A lysine ends the chain of nucleoside 2-deoxyribosyltransferase, at the tip of a glycine-rich tail that follows a short helix. This tail, the helix and the neighbouring surface formed the site for an antibody Fv.

Target sequence: MKIYIAGKIAGDRRYRAKFREAAKALEAAGHVVLNPATLPDGLTDGDYMRIALAMLEASDLAVFLPDYQESRGAMVEWAWCQRTGKECALYLDMTGGGAK

Starting design: VH: EVQLVQSGAEVKKPGSSVKVSCKASGGSFRKLQISWVRQAPGQGLEWMGGIVPIIKLINYAQKFQGRVTITADESTSTAYMELSSLRSEDTAVYYCARPVPDPNDPNGFIYSWGQGTLVTVSS VL: NFMLTQPHSVSESPGKTVTISCTRSSGSIGDKRVYWYQQRPGSAPTTVIYRDNERPSGVPDRFSGSIDSSSNSASLTISGLKTEDEADYYCQSFDSNPPILVFGGGTKLTVL

Structure prediction before any mutation:
């Protein structure tokens, strides 16, 4: 399955490690992960949003990290999933709450 | 709100297999982990494995690798644990458990447990 | 993989305070959430602490959880001990790769 990871990037100094941990868990289950935290620095907010929505649309499932509600970009993606019927899940639900 | 109801007690002979069911009600079935935990008489809790149905992620404890099969049927909201090549030391209560979101804490999960299924392995 | 070590038993008098330790053998206790379960004889476990130090609704505030990074341990503290607190207590944490659950050996609490 192609899985997109959504969560807080702006304002989180540890965002790369947070997304990488989730990506590793999903890759170990045999999935292809679309990880927006691998995008280069220096793009505009609009550029990031446009690229992220393309990743989301290419995915079979969007997985939202625990801090997604603190992110305007992730909340746009959440609303998009609700509006379009894109399948989504919360990372905490899937892992049983183990991650910090 | 989330209830886990397990199949009834079983008596098995050594070398046979047992399949325990765990029917979930309330909450989302396919998006939540389901774990299997056993407890031999007078002993502690021992994790056997778990499944996340939506991503088909199945993990087994190393001790049970090759003898345990965990499956899920989304249409009936039921998880199954099958243990093969049974031995007398497999006599235990088998529990299913799943994380349930705490309505008062969006980042918190409380584990809900099934009632347990006694499996007795004797000749 | 790692182990969680608990004392086999603890005892204390009604009204007093008891602390049950849960020591992680490798990796940091602080990197994964810790749960505590209470189990009375003949019953399934119930959650008394989740996410290190949080109480489910209905669990008295005399139950508390804490993390000590220096000893690589978690603790369950029960103050104002009541006879109804007599039970087995288990800590539980996670291994991140793959995601699996790890239980402590359990502690029998006796209230005398």
């Amino acid at each position: 399955m192609k899985i997109y990871i959504a969560g807080k990037i702006a304002g989180d100094r540890r965002y790369r490690a947070k997304f990488r941990e989730a990506a590793k868990a999903l890759e170990a289950a045999g999935h292809v992960v679309l990880n927006p935290a691998t995008l280069p620095d220096g793009l505009t907010d609009g550029d990031y949003m446009r690229i992220a929505l393309a990743m989301l649309e290419a995915s079979d499932l969007a997985v939202f990290l625990p801090d997604y509600q603190e992110s305007r970009g992730a909340m746009v993606e959440w609303a998009w999933c609700q509006r379009t019927g894109k399948e989504c899940a919360l990372y905490l639900d899937m892992t049983g709450g183990g991650a910090k | 709100e989330v209830q886990l109801v397990q199949s009834g007690a079983e008596v098995k002979k050594p070398g046979s297999s047992v399949k325990v069911s765990c029917k979930a009600s309330g909450g989302s079935f396919r998006k939540l982990q389901i774990s299997w935990v056993r407890q031999a008489p007078g002993q502690g809790l021992e994790w056997m494995g778990g499944i996340v149905p939506i991503i088909k992620l199945i993990n087994y404890a190393q001790k049970f690798q090759g003898r345990v099969t965990i499956t899920a049927d989304e249409s009936t909201s039921t998880a199954y644990m099958e243990l093969s090549s049974l031995r007398s030391e497999d006599t235990a209560v088998y529990y299913c458990a799943r994380p349930v979101p705490d309505p008062n804490d969006p980042n918190g999960f409380i584990y809900s447990w099934g009632q347990g299924t006694l499996v007795t392995v004797s000749s | 993989n790692f182990m969680l070590t608990q004392p086999h038993s603890v005892s204390e008098s009604p009204g007093k305070t008891v602390t049950i330790s849960c020591t992680r053998s490798s990796g940091s206790i602080g990197d994964k959430r810790v749960y505590w379960y209470q189990q009375r004889p003949g019953s399934a476990p119930t959650t008394v602490i989740y996410r290190d130090n949080e109480r489910p609704s209905g669990v008295p505030d005399r139950f508390s959880g804490s993390i000590d990074s220096s000893s690589n341990s978690a603790s369950l503290t029960i103050s104002g001990l009541k006879t109804e607190d007599e039970a087995d207590y288990y800590c539980q944490s996670f291994d991140s790769n793959p995601p699996i659950l790890v239980f402590g050996g359990g502690t029998k609490l006796t209230v005398l």

Every structure here was computed, and every statement about binding is a prediction drawn from a modelled interface, not a measurement. Binder residues are marked HC (heavy chain) or LC (light chain), and unmarked residue numbers belong to the target. Numbering runs sequentially along each chain.

## Mutant 1: LC Asp31

The first edit changed LC aspartate 31 to glutamine in CDR-L1, where the aspartate only grazed Lys100. The predicted effect was negative. The glutamine could not be placed reliably, but removing a negative charge near the lysine may have cost some attraction.

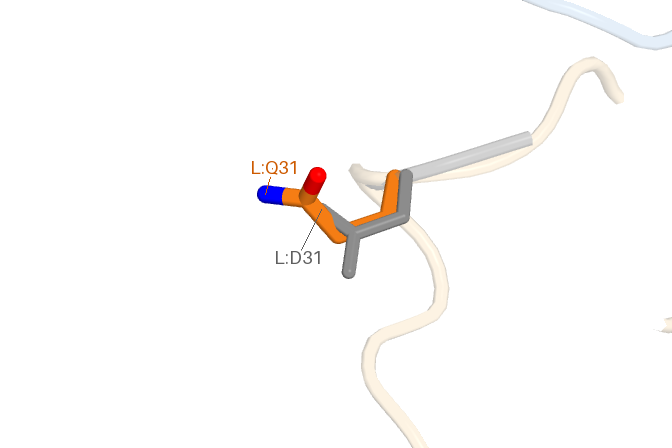
LC aspartate 31 to glutamine, overlaid on the earlier pose, with the old side chain gray, the new one orange and no target residue (otherwise blue) near enough to draw. Dashes in these pictures mark polar contacts in a single prediction; the description keeps to bonds found in a majority of the models.

## Mutant 2: HC Ile55

In CDR-H2, HC Ile55 lay against His31 and Met94 and hydrogen-bonded to His31 through its backbone. Changing HC isoleucine 55 to serine was predicted to diminish binding. No dependable pose emerged, though a small polar side chain would probably cover this largely hydrophobic patch poorly.

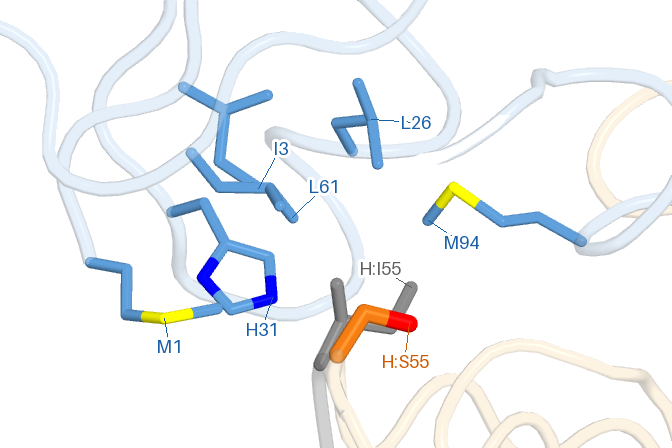
HC isoleucine 55 to serine, with Met1, Ile3, Leu26, His31, Leu61 and Met94.

## Mutant 3: LC Arg33

This CDR-L1 edit took LC arginine 33 to tyrosine. The arginine had touched Leu92, Gly98 and Lys100, with hydrogen bonds to the backbones of Gly98 and Ala99. The mutant came out ahead in the prediction and became the working design.

Tyrosine kept the backbone bond to Gly98 and lay along Gly98, Ala99 and Lys100, although LC Lys32 lost its bond to Lys100. A flat ring may suit this exposed tail, and the edit also removed a positive charge beside the target's lysine.

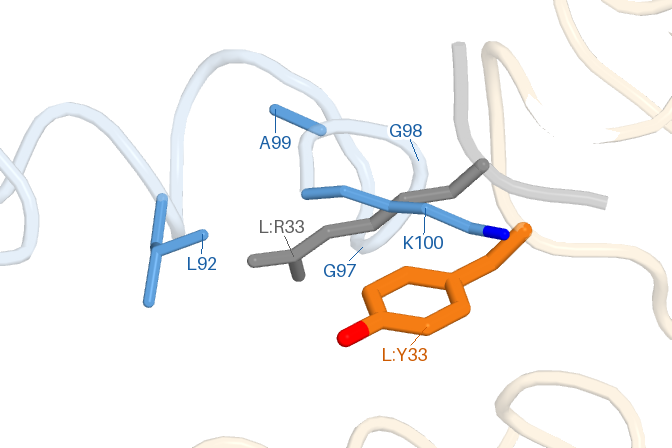
LC arginine 33 to tyrosine, with Leu92 and Gly97 through Lys100.

## Mutant 4: HC Pro99

HC Pro99 in CDR-H3 rested on Gly96. The edit of HC proline 99 to valine was expected to reduce affinity. Valine scarcely reached Leu92, and the binder shifted, losing HC contacts with Ala29, Asp93 and Met94. Proline's rigidity may have held the loop in a useful shape.

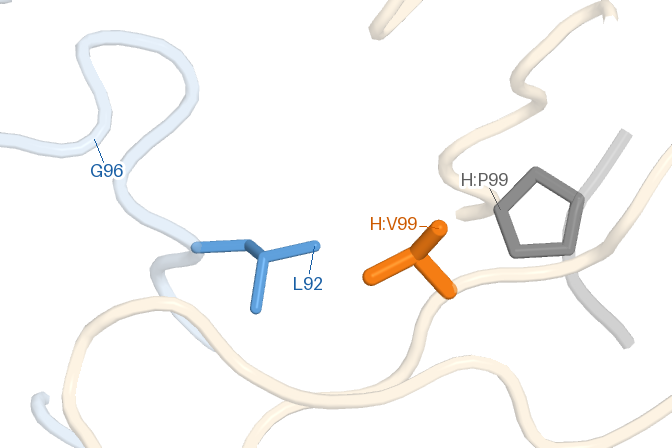
HC proline 99 to valine, with Leu92 and Gly96.

## Mutant 5: LC Phe94

In CDR-L3, LC Phe94 lay across Gly96, Gly97 and Gly98. Changing LC phenylalanine 94 to tyrosine had a strongly negative predicted effect. In a shifted pose, tyrosine met Asp93 and Thr95 and hydrogen-bonded to the Gly98 backbone, while HC Ile55 lost its packing against His31 and Met94. Accommodating the hydroxyl seems to have disturbed the wider interface.

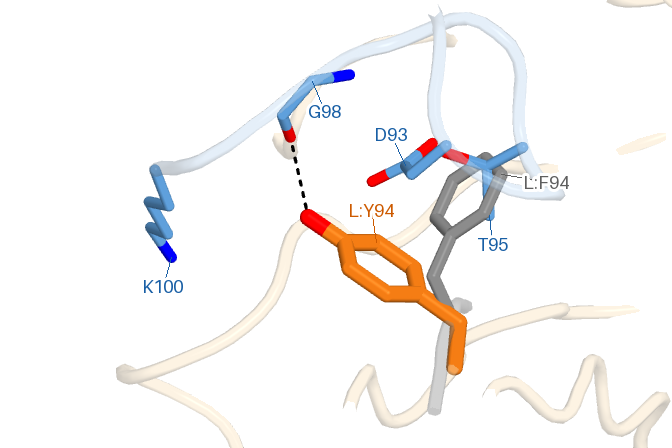
LC phenylalanine 94 to tyrosine in the new pose, with Asp93, Thr95, Gly98 and Lys100.

## Mutant 6: LC Phe94

The same ring over the glycines was replaced by editing LC phenylalanine 94 to asparagine. This mutant came out behind in the prediction. Asparagine merely brushed Gly97, and the pose moved. Because glycines leave their backbone exposed, they probably pair better with a broad ring than with a short amide.

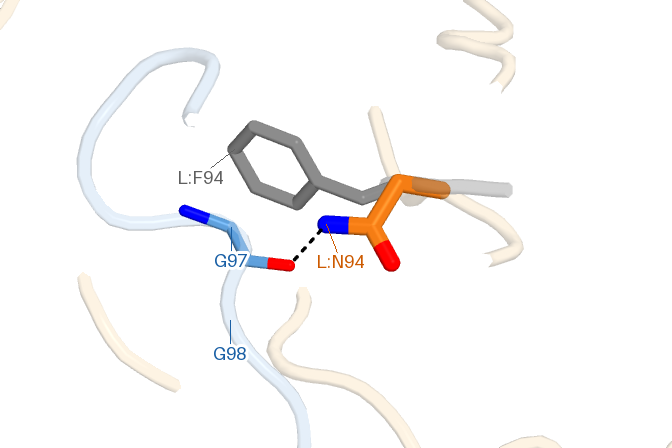
LC phenylalanine 94 to asparagine in the new pose, with Gly97 and Gly98.

## Mutant 7: LC Phe94

Changing LC phenylalanine 94 to histidine exchanged the ring covering the glycines for a smaller, polar one. The edit was predicted to diminish binding. Histidine contacted Asp93 and hydrogen-bonded to it, which apparently did not repay the lost packing along the tail.

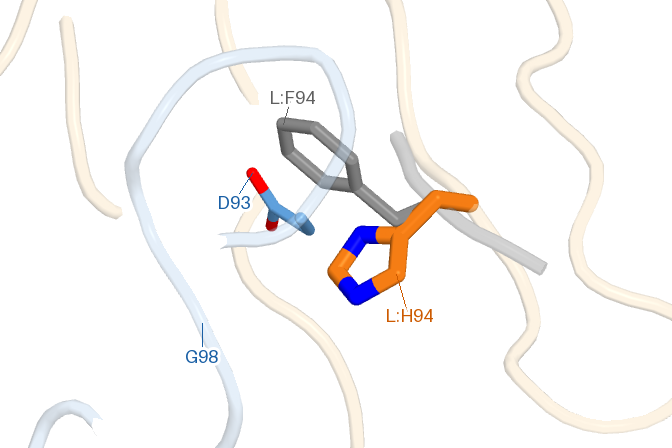
LC phenylalanine 94 to histidine in the new pose, with Asp93 and Gly98.

## Mutant 8: LC Pro99

Farther along CDR-L3, LC Pro99 had no consistent contact with the target. The edit of LC proline 99 to phenylalanine was expected to enhance affinity greatly, and it was carried forward.

The new ring reached Ala25, Tyr91, Met94 and Thr95, and the adjacent LC Pro98 gained contacts with Tyr91, Thr95 and Gly98. Filling this mostly nonpolar surface probably outweighed the losses, as LC Tyr33 let go of Gly98 and HC Ile55 of Leu26.

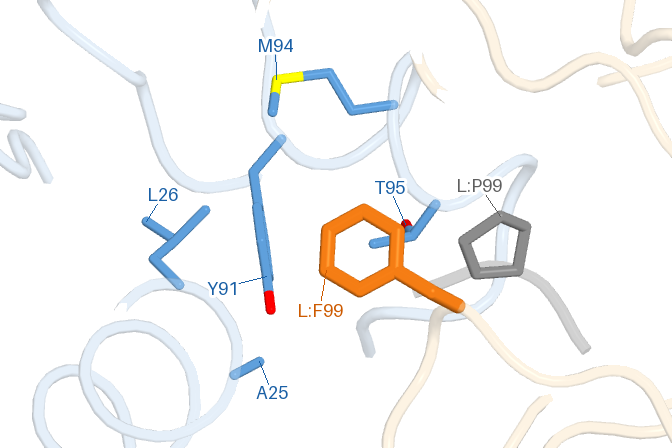
LC proline 99 to phenylalanine, with Ala25, Leu26, Tyr91, Met94 and Thr95.

## Mutant 9: HC Leu32

HC Leu32 in CDR-H1 sat against Asp93. For HC leucine 32 to phenylalanine, the predicted effect was positive, and the edit joined the working design. Phenylalanine touched the same residue, so the contacts do not explain the gain.

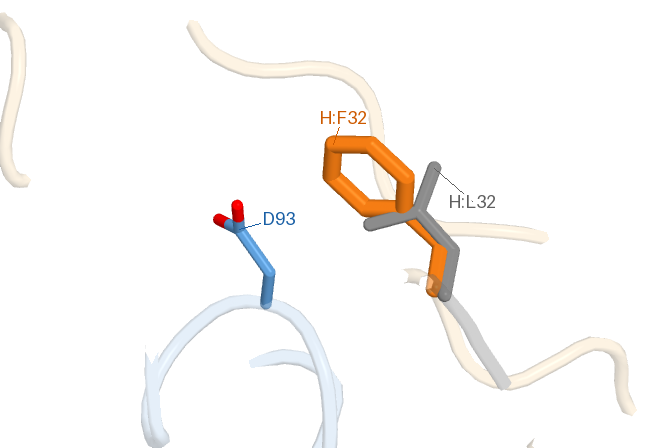
HC leucine 32 to phenylalanine, with Asp93.

## Mutant 10: LC Phe99

Editing LC phenylalanine 99 to leucine removed the ring that spanned Ala25, Tyr91, Met94 and Thr95. In the prediction, the mutant fell behind the working design. Leucine held only Met94 and Thr95, and the hydrogen bond to Gly96 passed from HC Tyr111 to LC Tyr35. Hydrophobicity without the ring's reach appeared insufficient.

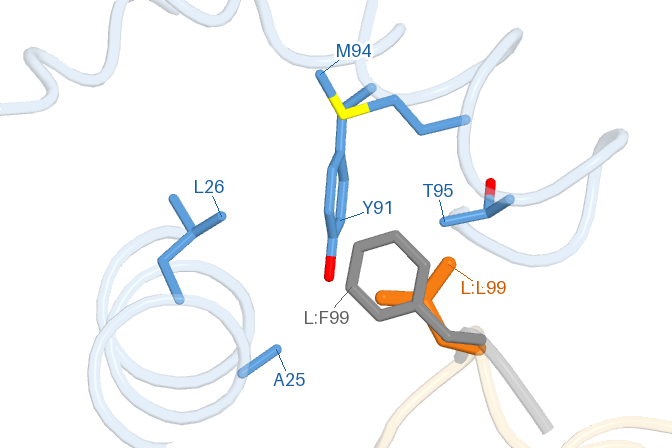
LC phenylalanine 99 to leucine, with Ala25, Leu26, Tyr91, Met94 and Thr95.

## Mutant 11: HC Tyr111

HC Tyr111 in CDR-H3 pressed against Gly96 and hydrogen-bonded to its backbone. Changing HC tyrosine 111 to proline was predicted to diminish binding sharply. Proline met Met94 and Thr95 in an altered pose, in which HC Lys31 lost Cys88 and Ala89, and HC Phe32 lost Asp93. Proline cannot donate a hydrogen bond and may also have bent the loop.

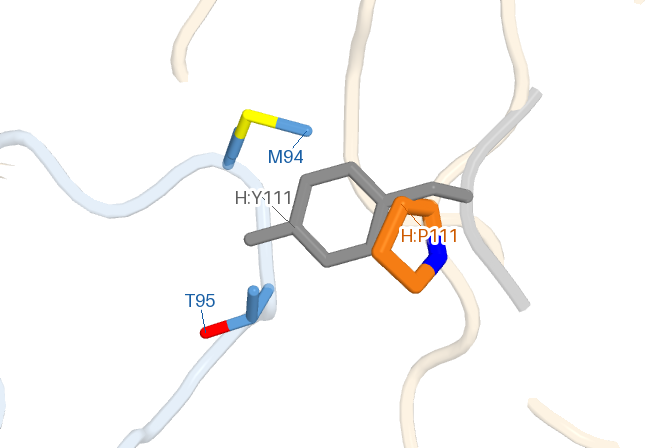
HC tyrosine 111 to proline in the new pose, with Met94 and Thr95.

## Mutant 12: LC Phe99

The edit of LC phenylalanine 99 to glutamine put a flexible polar side chain where the ring had bridged Ala25 and the short helix. It was expected to reduce affinity. Glutamine retained only Thr95, and LC Pro98 lost Gly98. As with leucine, the likely cause was poorer coverage of the nonpolar patch.

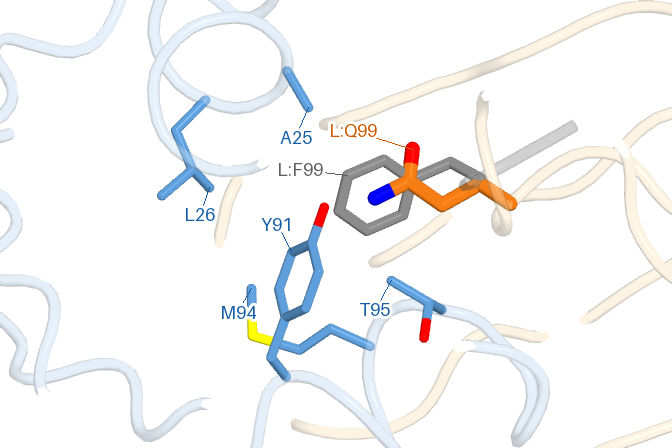
LC phenylalanine 99 to glutamine, with Ala25, Leu26, Tyr91, Met94 and Thr95.

## Mutant 13: HC Gln33

HC Gln33 in CDR-H1 skimmed the stretch from Asp93 to Gly96. Changing HC glutamine 33 to threonine had an essentially neutral predicted effect, so glutamine stayed. Threonine made the same faint contacts, suggesting that neither side chain contributed much.

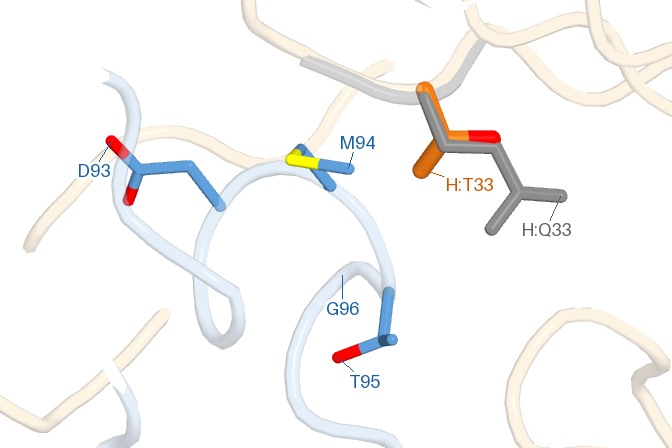
HC glutamine 33 to threonine, with Asp93, Met94, Thr95 and Gly96.

## Mutant 14: HC Phe109

In CDR-H3, HC Phe109 touched Leu92, Asp93 and Gly96. The edit of HC phenylalanine 109 to arginine was predicted to boost binding and was kept.

Arginine lay against Leu92 and Gly97 and formed a salt bridge with Asp93, while LC Phe99 lost contact with Tyr91. The arginine's long stem probably preserved nonpolar packing while its tip supplied the complementary charge that the ring lacked.

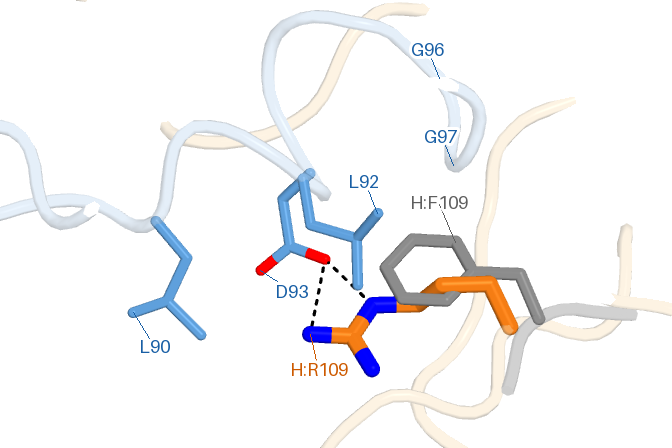
HC phenylalanine 109 to arginine, with Leu90, Leu92, Asp93, Gly96 and Gly97.

## Mutant 15: LC Asp31

Changing LC aspartate 31 to glutamate lengthened the acidic side chain at the fringe of Lys100. Predicted binding was about unchanged, and aspartate remained. Glutamate also only grazed the lysine, though LC Phe99 regained Tyr91. Taken with the glutamine mutant, this suggested that charge mattered more than length here.

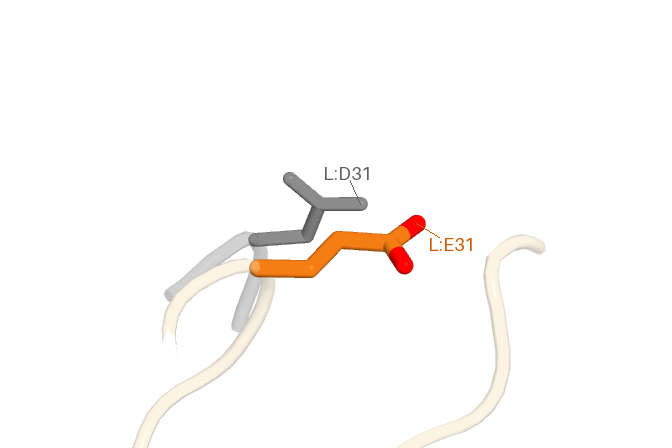
LC aspartate 31 to glutamate, with no target residue near enough to draw.

## What the target wants

The best design was mutant 14, which combined LC arginine 33 to tyrosine, LC proline 99 to phenylalanine, HC leucine 32 to phenylalanine and HC phenylalanine 109 to arginine. It came out far ahead of the start in the prediction, with a confidently modelled interface.

Final design: VH: EVQLVQSGAEVKKPGSSVKVSCKASGGSFRKFQISWVRQAPGQGLEWMGGIVPIIKLINYAQKFQGRVTITADESTSTAYMELSSLRSEDTAVYYCARPVPDPNDPNGRIYSWGQGTLVTVSS VL: NFMLTQPHSVSESPGKTVTISCTRSSGSIGDKYVYWYQQRPGSAPTTVIYRDNERPSGVPDRFSGSIDSSSNSASLTISGLKTEDEADYYCQSFDSNPFILVFGGGTKLTVL

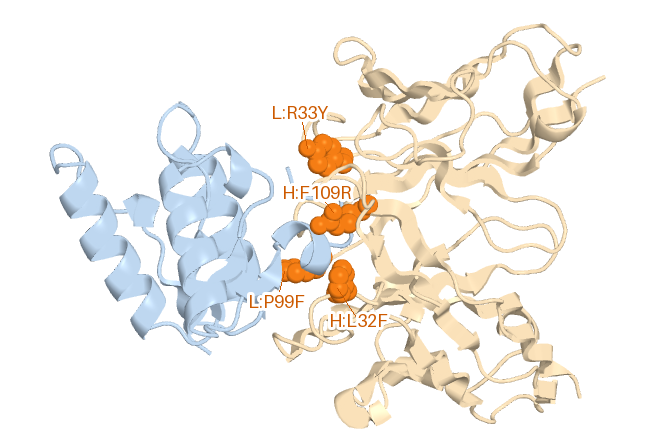
The whole final complex, with the target pale blue, the binder pale orange and side chains that differ from the start as orange spheres.

Along the tail, the predictions favored aromatic side chains: LC Phe94 over the glycines, HC Tyr111 bonded to Gly96 and LC Tyr33 beside Lys100. Around Met94 they favored large hydrophobic groups, namely HC Ile55 and LC Phe99, whose ring also reached Ala25 and gave the largest predicted gain. Asp93 was best served by HC Phe32 and the positive charge of HC Arg109. In the final model, salt bridges also joined HC Arg30 and HC Lys31 to Glu87, LC Lys32 to Glu21, and LC Asp52 to Lys100, although no edit tested them.

The predictions argued against smaller or more polar side chains at HC 55, LC 94 and LC 99, and against losing the acid at LC 31. They also disfavored removing the proline at HC 99 or introducing one at HC 111. At LC 94, they preferred a plain nonpolar ring on the glycines even to rings that added a hydrogen bond.